# Designing a minibinder for a probable arsenate reductase

A cysteine flanked by serines marks this site on a probable arsenate reductase from Pseudobdellovibrionaceae, with arginines, lysines and glutamates nearby. The structures and binding effects described here are computed, not measured.

Target sequence: MTWVLLHNPSCSKSREAIEALRSIEGLEVRKYLEDPLDEAELRSLIQKLGTPVSSLVRTKEALFTEAPFDVNSTEKVIQHLAKKPKLMERPILIGSKAAAIGRPFEKIQELLEKN

Starting minibinder, 94 residues: GPVEVVRLETTLSDDQKFEAAKRIERLIRARLPGKDIDPQLDDLIDKYDDQLFERGILVIDLDEFDPEFKQALIDVLQENRDELGLRVSVEVRQ

Folding the sequences together gives this model.
């Protein structure tokens, strides 16, 4: 069983997720600011989340307020996050069939418990 | 008009900054039990992360927060600054 945690080491919530998940066998950690998701990976993630696509975008981030875009447009979200990964919400746990944004962290716990 | 801000400065390591953030969050929750403060805590911690990791300095506009949350934040920072490893000042800024 393979789990991928999309991680930002400078994010307290993302570091909290790493600490809570350290015992999970098969956990892969992806530092998405250094290894960004491409458009195909973002499309797959959006499908697995099942939440509104706008939930992926950090609209209070300076990059967004300087150059806003329609966060309700799946194609705009994919295009912008592929180029500006700092705009992506974090942490995110990705499983084989579903994903969860760890805000609150309990969403990640719920995802793990249903497997 | 003038804006009241909290200025935080630190020379803590990244791990120590993370531990300080966790402690701040727990201490604020302890002062405001049973209140739905998660949105304000998330905003605070994102500002903390974005500014302290990048710059070593955080400036928080206190008028963005509810009065009870603002007071809890100020009290936590002032009462715990030595243990947290933070230099804390409350300033007026235009």
């Amino acid at each position: 069983m393979t789990w991928v945690l999309l991680h930002n080491p400078s994010c307290s919530k993302s570091r909290e997720a790493i600490e809570a998940l350290r015992s999970i066998e098969g956990l892969e950690v992806r530092k998405y600011l250094e290894d960004p998701l491409d458009e195909a990976e973002l499309r797959s993630l959006i499908q697995k989340l099942g939440t509104p696509v706008s939930s992926l975008v950090r609209t209070k981030e300076a990059l967004f307020t300087e150059a806003p875009f329609d966060v309700n447009s799946t194609e705009k979200v994919i295009q912008h996050l592929a180029k500006k990964p700092k705009l992506m919400e974090r942490p995110i746990l990705i499983g084989s069939k579903a994903a969860a944004i760890g805000r609150p962290f309990e969403k990640i716990q719920e995802l793990l418990e249903k497997n | 008009g003038p804006v009241e801000v909290v200025r935080l400065e630190t020379t803590l390591s990244d791990d120590q900054k993370f531990e300080a953030a966790k402690r701040i969050e727990r201490l604020i929750r302890a002062r405001l039990p049973g209140k739905d403060i998660d949105p304000q805590l998330d905003d605070l911690i994102d500002k903390y992360d974005d500014q302290l990791f990048e710059r070593g300095i955080l400036v928080i506009d206190l008028d963005e927060f509810d009065p009870e949350f603002k007071q809890a934040l100020i009290d936590v920072l002032q009462e715990n600054r030595d243990e947290l490893g933070l230099r804390v000042s409350v300033e007026v800024r235009q």

The binder meets the site with two helices. Helix 1 lies along the target's Ser12 to Glu19. Helix 2 reaches the target's Cys11 and offers aspartates to its Arg58, Lys60, Arg90 and Arg103. Every change below is made in the binder.

## The two contact helices

What does leucine in place of Asp43 do? Computed binding goes down. This helix 2 aspartate forms a salt bridge with the target's Lys60, which leucine only grazes. The lost charge pair is the likely cost, and Asp43 stays.

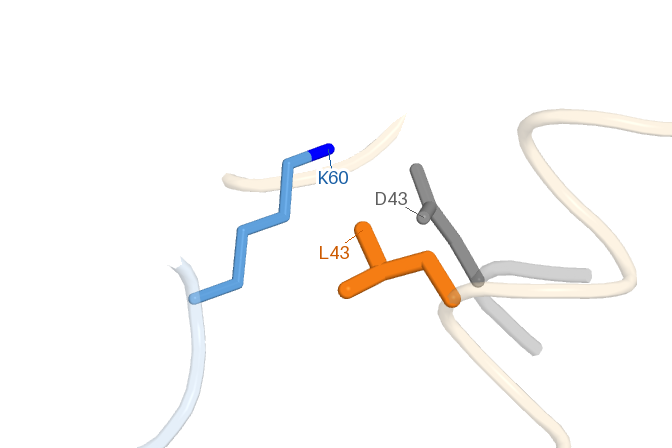
Leucine (orange) in place of Asp43 (gray), with the target's Lys60 (blue). The close-ups each come from a single predicted structure, whose polar contacts are dashed; only those that persist from model to model count as bonds in the text.

How does tyrosine in place of Phe53 fare? Predicted binding is about the same. Either ring on helix 2 rests against the target's Ser10, so the added hydroxyl seems to offer little. The change is not kept.

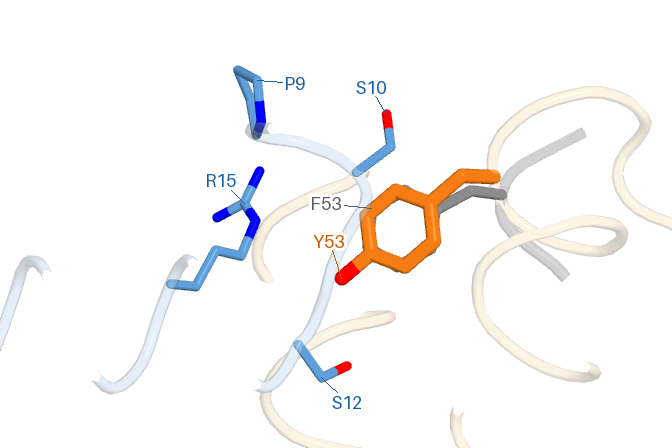
Tyrosine in place of Phe53, with the target's Pro9, Ser10, Ser12 and Arg15.

What about glutamate in place of Phe18, on helix 1? It is predicted to impair binding. The ring lies against the target's Ser12, Arg15, Glu16 and Glu19. Glutamate trades that packing for a salt bridge to Arg15, while the binder's Asp15 loses its own bridge to that arginine. The design apparently gives up a broad contact just to move a charge pair, and Phe18 stays.

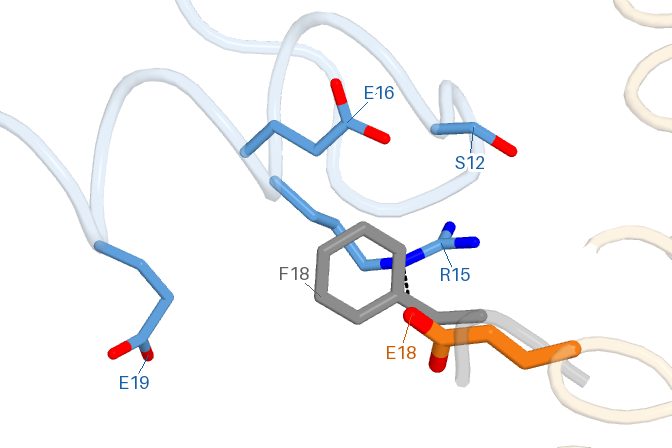
Glutamate in place of Phe18, with the target's Ser12, Arg15, Glu16 and Glu19.

## Around and behind the contact face

What happens with alanine in place of Pro33, arginine in place of Lys35, serine in place of Asp66 and glutamine in place of Arg81? Computed binding goes up, making this the best design so far. Position 81 is in helix 3 and the others are in loops. None touches the target consistently before or after, so contacts do not explain the gain. All four carry forward, with no way to credit any one.

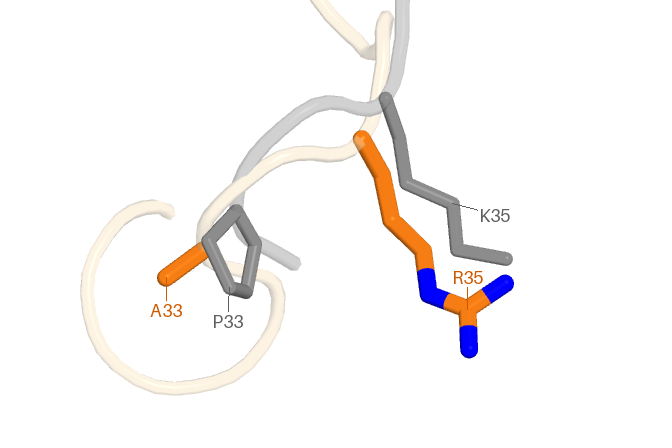
Alanine in place of Pro33 and arginine in place of Lys35, with no target residue close enough to draw.

Does glutamate in place of Gln16 matter? Computed binding holds level. Although this position is on helix 1, neither side chain has a lasting partner on the target. Gln16 stays.

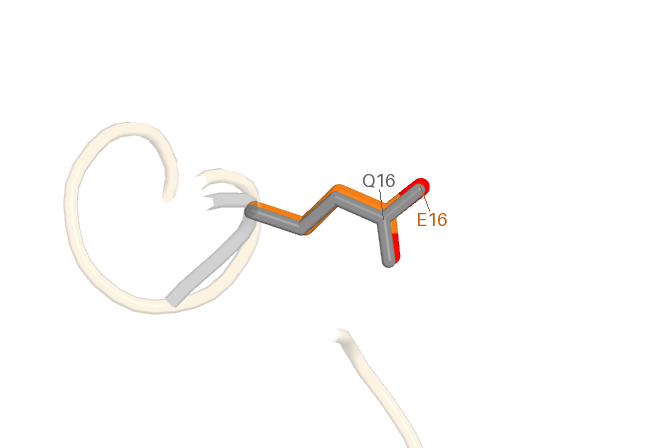
Glutamate in place of Gln16, with no target residue nearby.

And arginine in place of Glu83? Predicted binding hardly moves. The charge is reversed at a helix 3 position that makes no sustained target contact in either form, and the change is dropped.

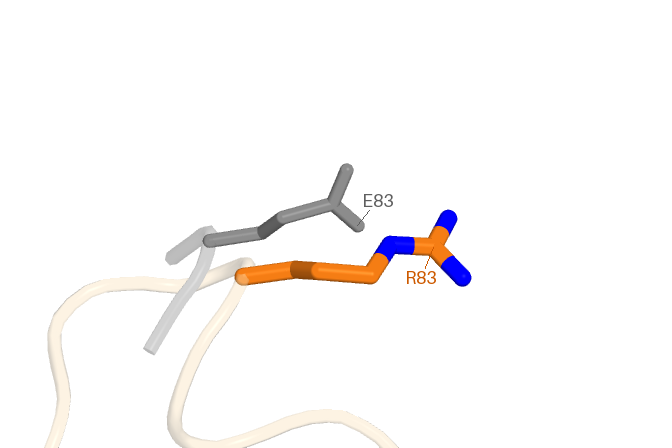
Arginine in place of Glu83, with no target residue nearby.

## The charged face and the serine patch

What comes of arginine in place of both Glu19 and Glu25, valine in place of Asp43 and tyrosine in place of Phe53? Computed binding goes down sharply, and the design is set aside with no reliable placement on the target. Beforehand, the binder's Glu19 sits near the target's own Glu19, its Glu25 bridges to the target's Lys13 near Glu16, and its Asp43 bridges to Lys60. Losing those bridges could outweigh any relief from like charges, though the changes cannot be separated.

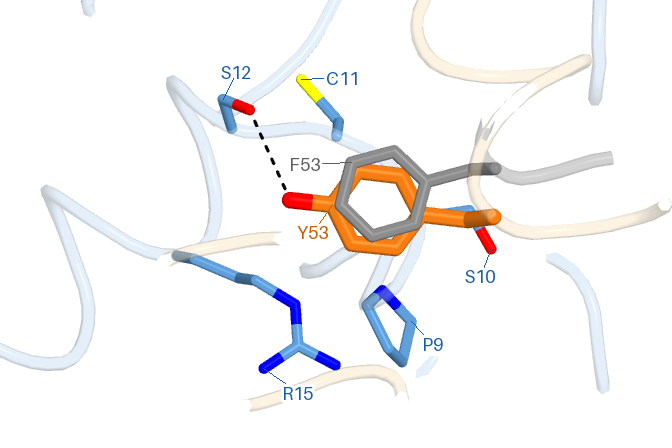
Tyrosine in place of Phe53, with the target's Pro9, Ser10, Cys11, Ser12 and Arg15.

How does alanine in place of Leu44 fare? Computed binding is essentially unchanged. Neither residue at this helix 2 position holds a target contact. Elsewhere, the binder's Arg29 comes near the target's Lys13, also positive, at no evident cost. Leu44 stays.

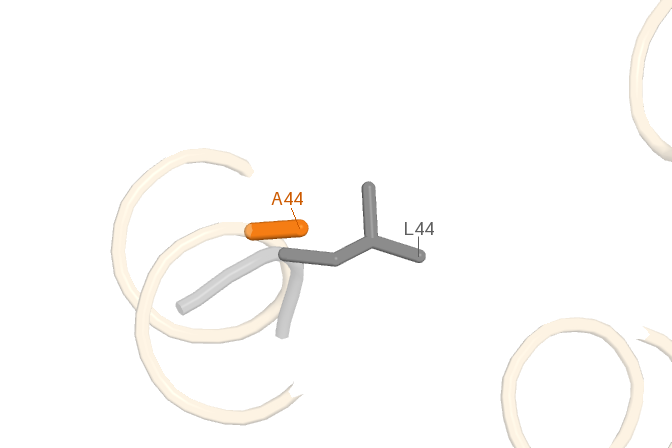
Alanine in place of Leu44, with no target residue nearby.

What does arginine in place of Phe53 do? Predicted binding stays about level. Arginine keeps the packing against the target's Ser10 and adds a hydrogen bond to its backbone, but brings positive charge near the target's Arg15. The effects may cancel, and the change is not kept.

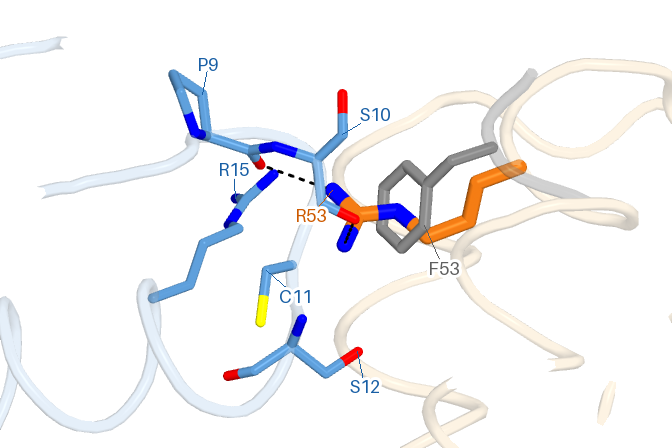
Arginine in place of Phe53, with the target's Pro9, Ser10, Cys11, Ser12 and Arg15.

What about glutamate in place of both Asp15 and Asp42, asparagine in place of Asp50 and aspartate in place of Glu54? The set is predicted to impair binding severely and is dropped, its position on the target uncertain. In the best design so far, Asp15, Asp50 and Glu54 pair with the target's Arg15, Arg58 and Lys86 respectively, while Asp42 brushes its Lys13. Asparagine removes a charge and the other changes alter reach, either of which could upset salt bridges.

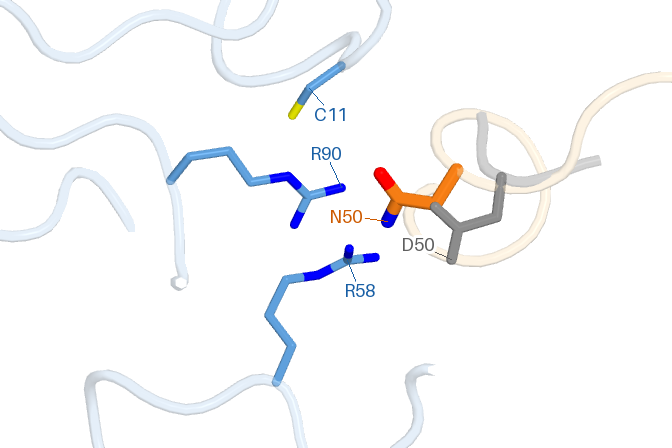
Asparagine in place of Asp50, overlaid on the earlier design's pose, with the target's Cys11, Arg58 and Arg90.

What follows from threonine in place of Asp15, isoleucine in place of Phe18, lysine in place of Glu19 and glycine in place of Asp49? Computed binding goes far down, no dependable complex emerges, and nothing is kept. Asp49, on helix 2, nestles against the target's Cys11 and Ser12 and hydrogen bonds to that serine's backbone and side chain. Glycine has no side chain to do this. The Phe18 ring and the Asp15 charge that meet the target's Arg15 also go, so the blame may be shared.

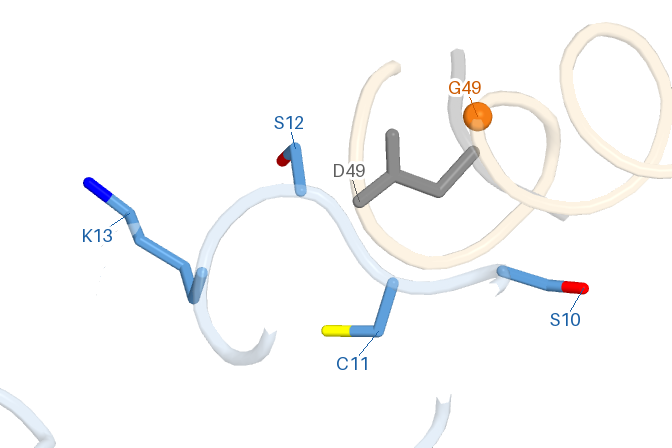
Glycine in place of Asp49, with the target's Ser10, Cys11, Ser12 and Lys13.

How does a design fare with leucine in place of Asp14, Phe18 and Asp49, and isoleucine in place of Asp43? Predicted binding falls steeply, and the design is discarded without a trustworthy bound structure. Asp14 only skims the target's Arg15, but the other three make clear contacts. Aliphatic side chains cannot reproduce the salt bridge to the target's Lys60 or the hydrogen bonds to its Ser12, which plausibly contributes.

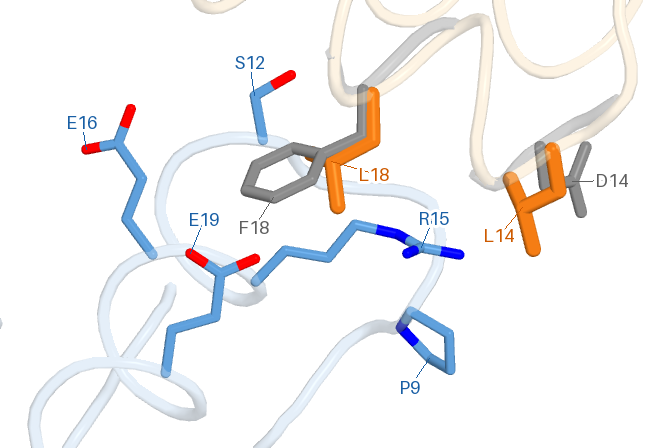
Leucine in place of Phe18 and Asp14, overlaid on the earlier design's pose, with the target's Pro9, Ser12, Arg15, Glu16 and Glu19.

## The aromatic positions

What does glutamate in place of Phe18 do on the best design so far? Computed binding goes down again. Ring packing gives way to a bridge with the target's Arg15, and the binder's Asp15 loses that partner. This time its Glu25 also parts from the target's Lys13 and Glu16. New packing by Phe53 on the target's Arg15 and by Glu54 on its Ser10 apparently cannot compensate, so Phe18 stays.

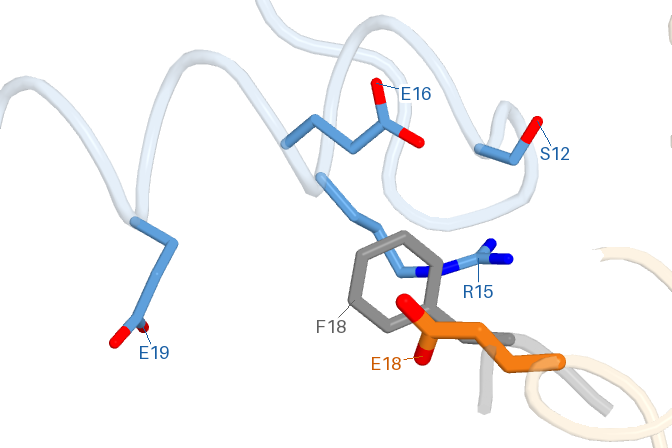
Glutamate in place of Phe18, with the target's Ser12, Arg15, Glu16 and Glu19.

And histidine in place of Phe53? It is predicted to improve binding and carries forward. The smaller, more polar ring leaves the target's Ser10 and finds no lasting partner, while the binder's Phe18 picks up Ser10 and releases the target's Glu16. Histidine may make room for Phe18, which would fit the level results for tyrosine and arginine, both of which stay on Ser10.

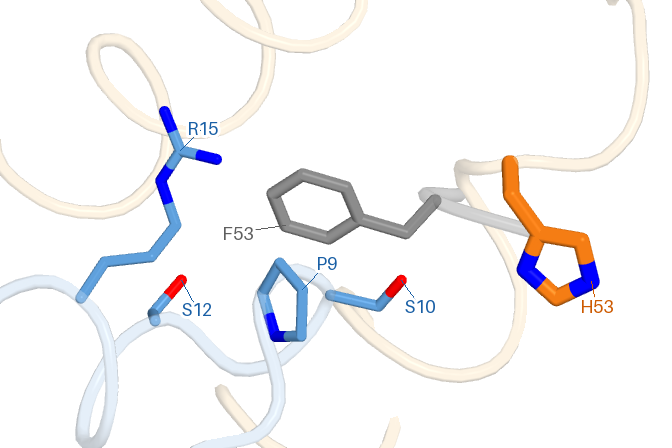
Histidine in place of Phe53, with the target's Pro9, Ser10, Ser12 and Arg15.

## The scaffold and the arginine patch

Does arginine in place of Glu83 matter with His53 present? Computed binding is again much the same. Neither residue engages the target steadily from helix 3, and Glu83 stays.

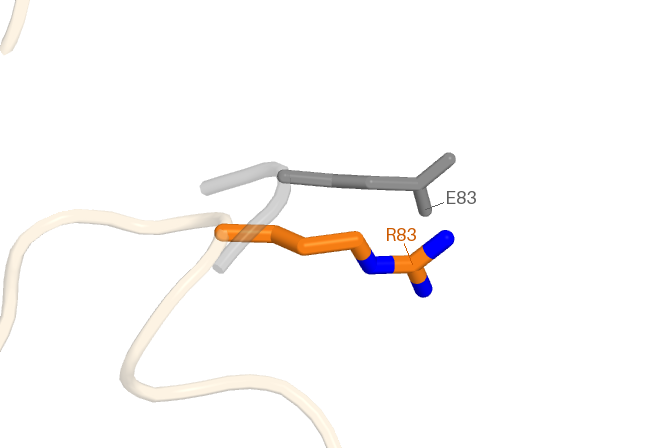
Arginine in place of Glu83, with no target residue nearby.

What does alanine in place of Leu58 do? Computed binding goes up, and the change is kept. This strand 2 position has no regular target contact either way, but the binder's Asp42 gains a salt bridge to the target's Arg103. A smaller side chain may let helix 2 settle differently.

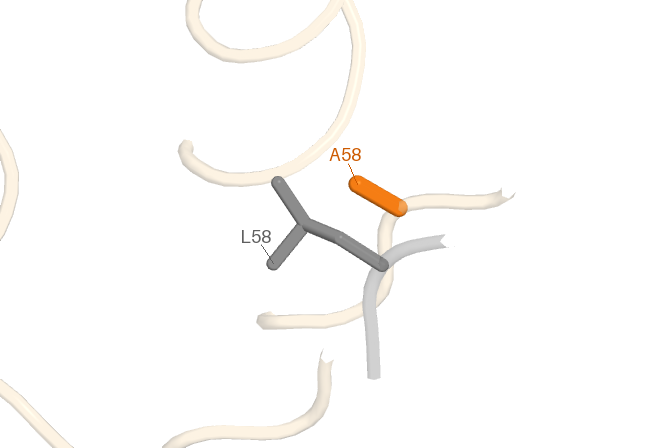
Alanine in place of Leu58, with no target residue nearby.

What happens with glutamine in place of Phe18, glutamate in place of Asp46, histidine in place of Asp49 and aspartate in place of Glu64? Together they are predicted to impair binding greatly, leaving the bound arrangement unresolved, and none is kept. Beforehand, Asp46 bridges the target's Arg90 and Arg103, while the loop residue Glu64 only grazes its Lys60. A longer acid may fit those arginines poorly, but losing the Phe18 ring and the Asp49 carboxylate at the target's Ser12 could matter as much.

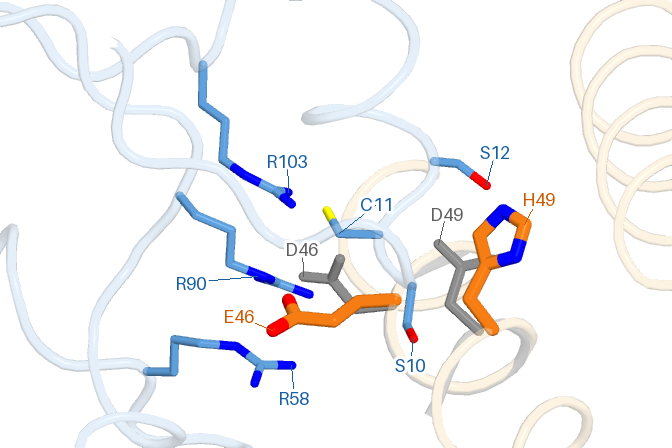
Glutamate in place of Asp46 and histidine in place of Asp49, overlaid on the earlier design's pose, with the target's Cys11, Ser12, Arg58, Arg90 and Arg103.

## The whole interface

The best design overall carries Ala33, Arg35, His53, Ala58, Ser66 and Gln81. Its computed binding is far above that of the start, and its interface is predicted with confidence.

Final sequence: GPVEVVRLETTLSDDQKFEAAKRIERLIRARLAGRDIDPQLDDLIDKYDDQLHERGIAVIDLDEFSPEFKQALIDVLQENQDELGLRVSVEVRQ

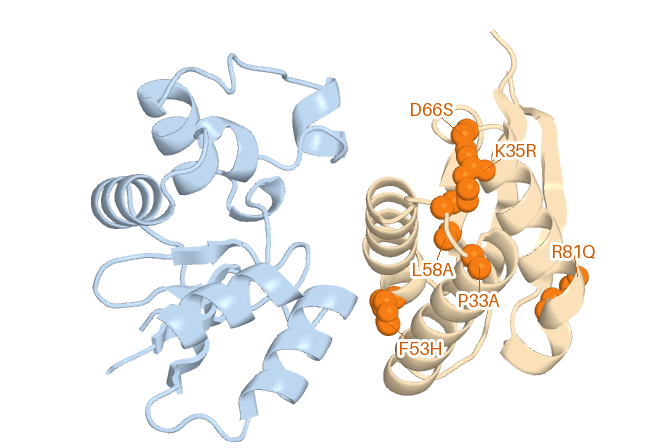
The final complex, with the target pale blue, the binder pale orange and side chains that differ from the start as orange spheres.

The predictions favor an acidic face matched to the target's positive residues: Asp15 with Arg15, Glu25 with Lys13, Asp42 with Lys13 and Arg103, Asp43 with Lys60, Asp46 with Arg90 and Arg103, and Asp50 with Arg58. The binder's Asp49 supplies a short hydrogen bond acceptor beside the target's Cys11 and Ser12. Of these acids only Asp43 is changed alone, so the case for the others rests on contacts and combined changes.

The predictions also favor an aromatic ring at binder position 18, covering the target's Ser10, Ser12 and Arg15. Histidine at 53 and alanine at 58 appear to help indirectly. Avoid trading the Phe18 ring for an acid, putting a hydrophobic side chain where an acid meets the target's Lys60, or altering several established contacts at once.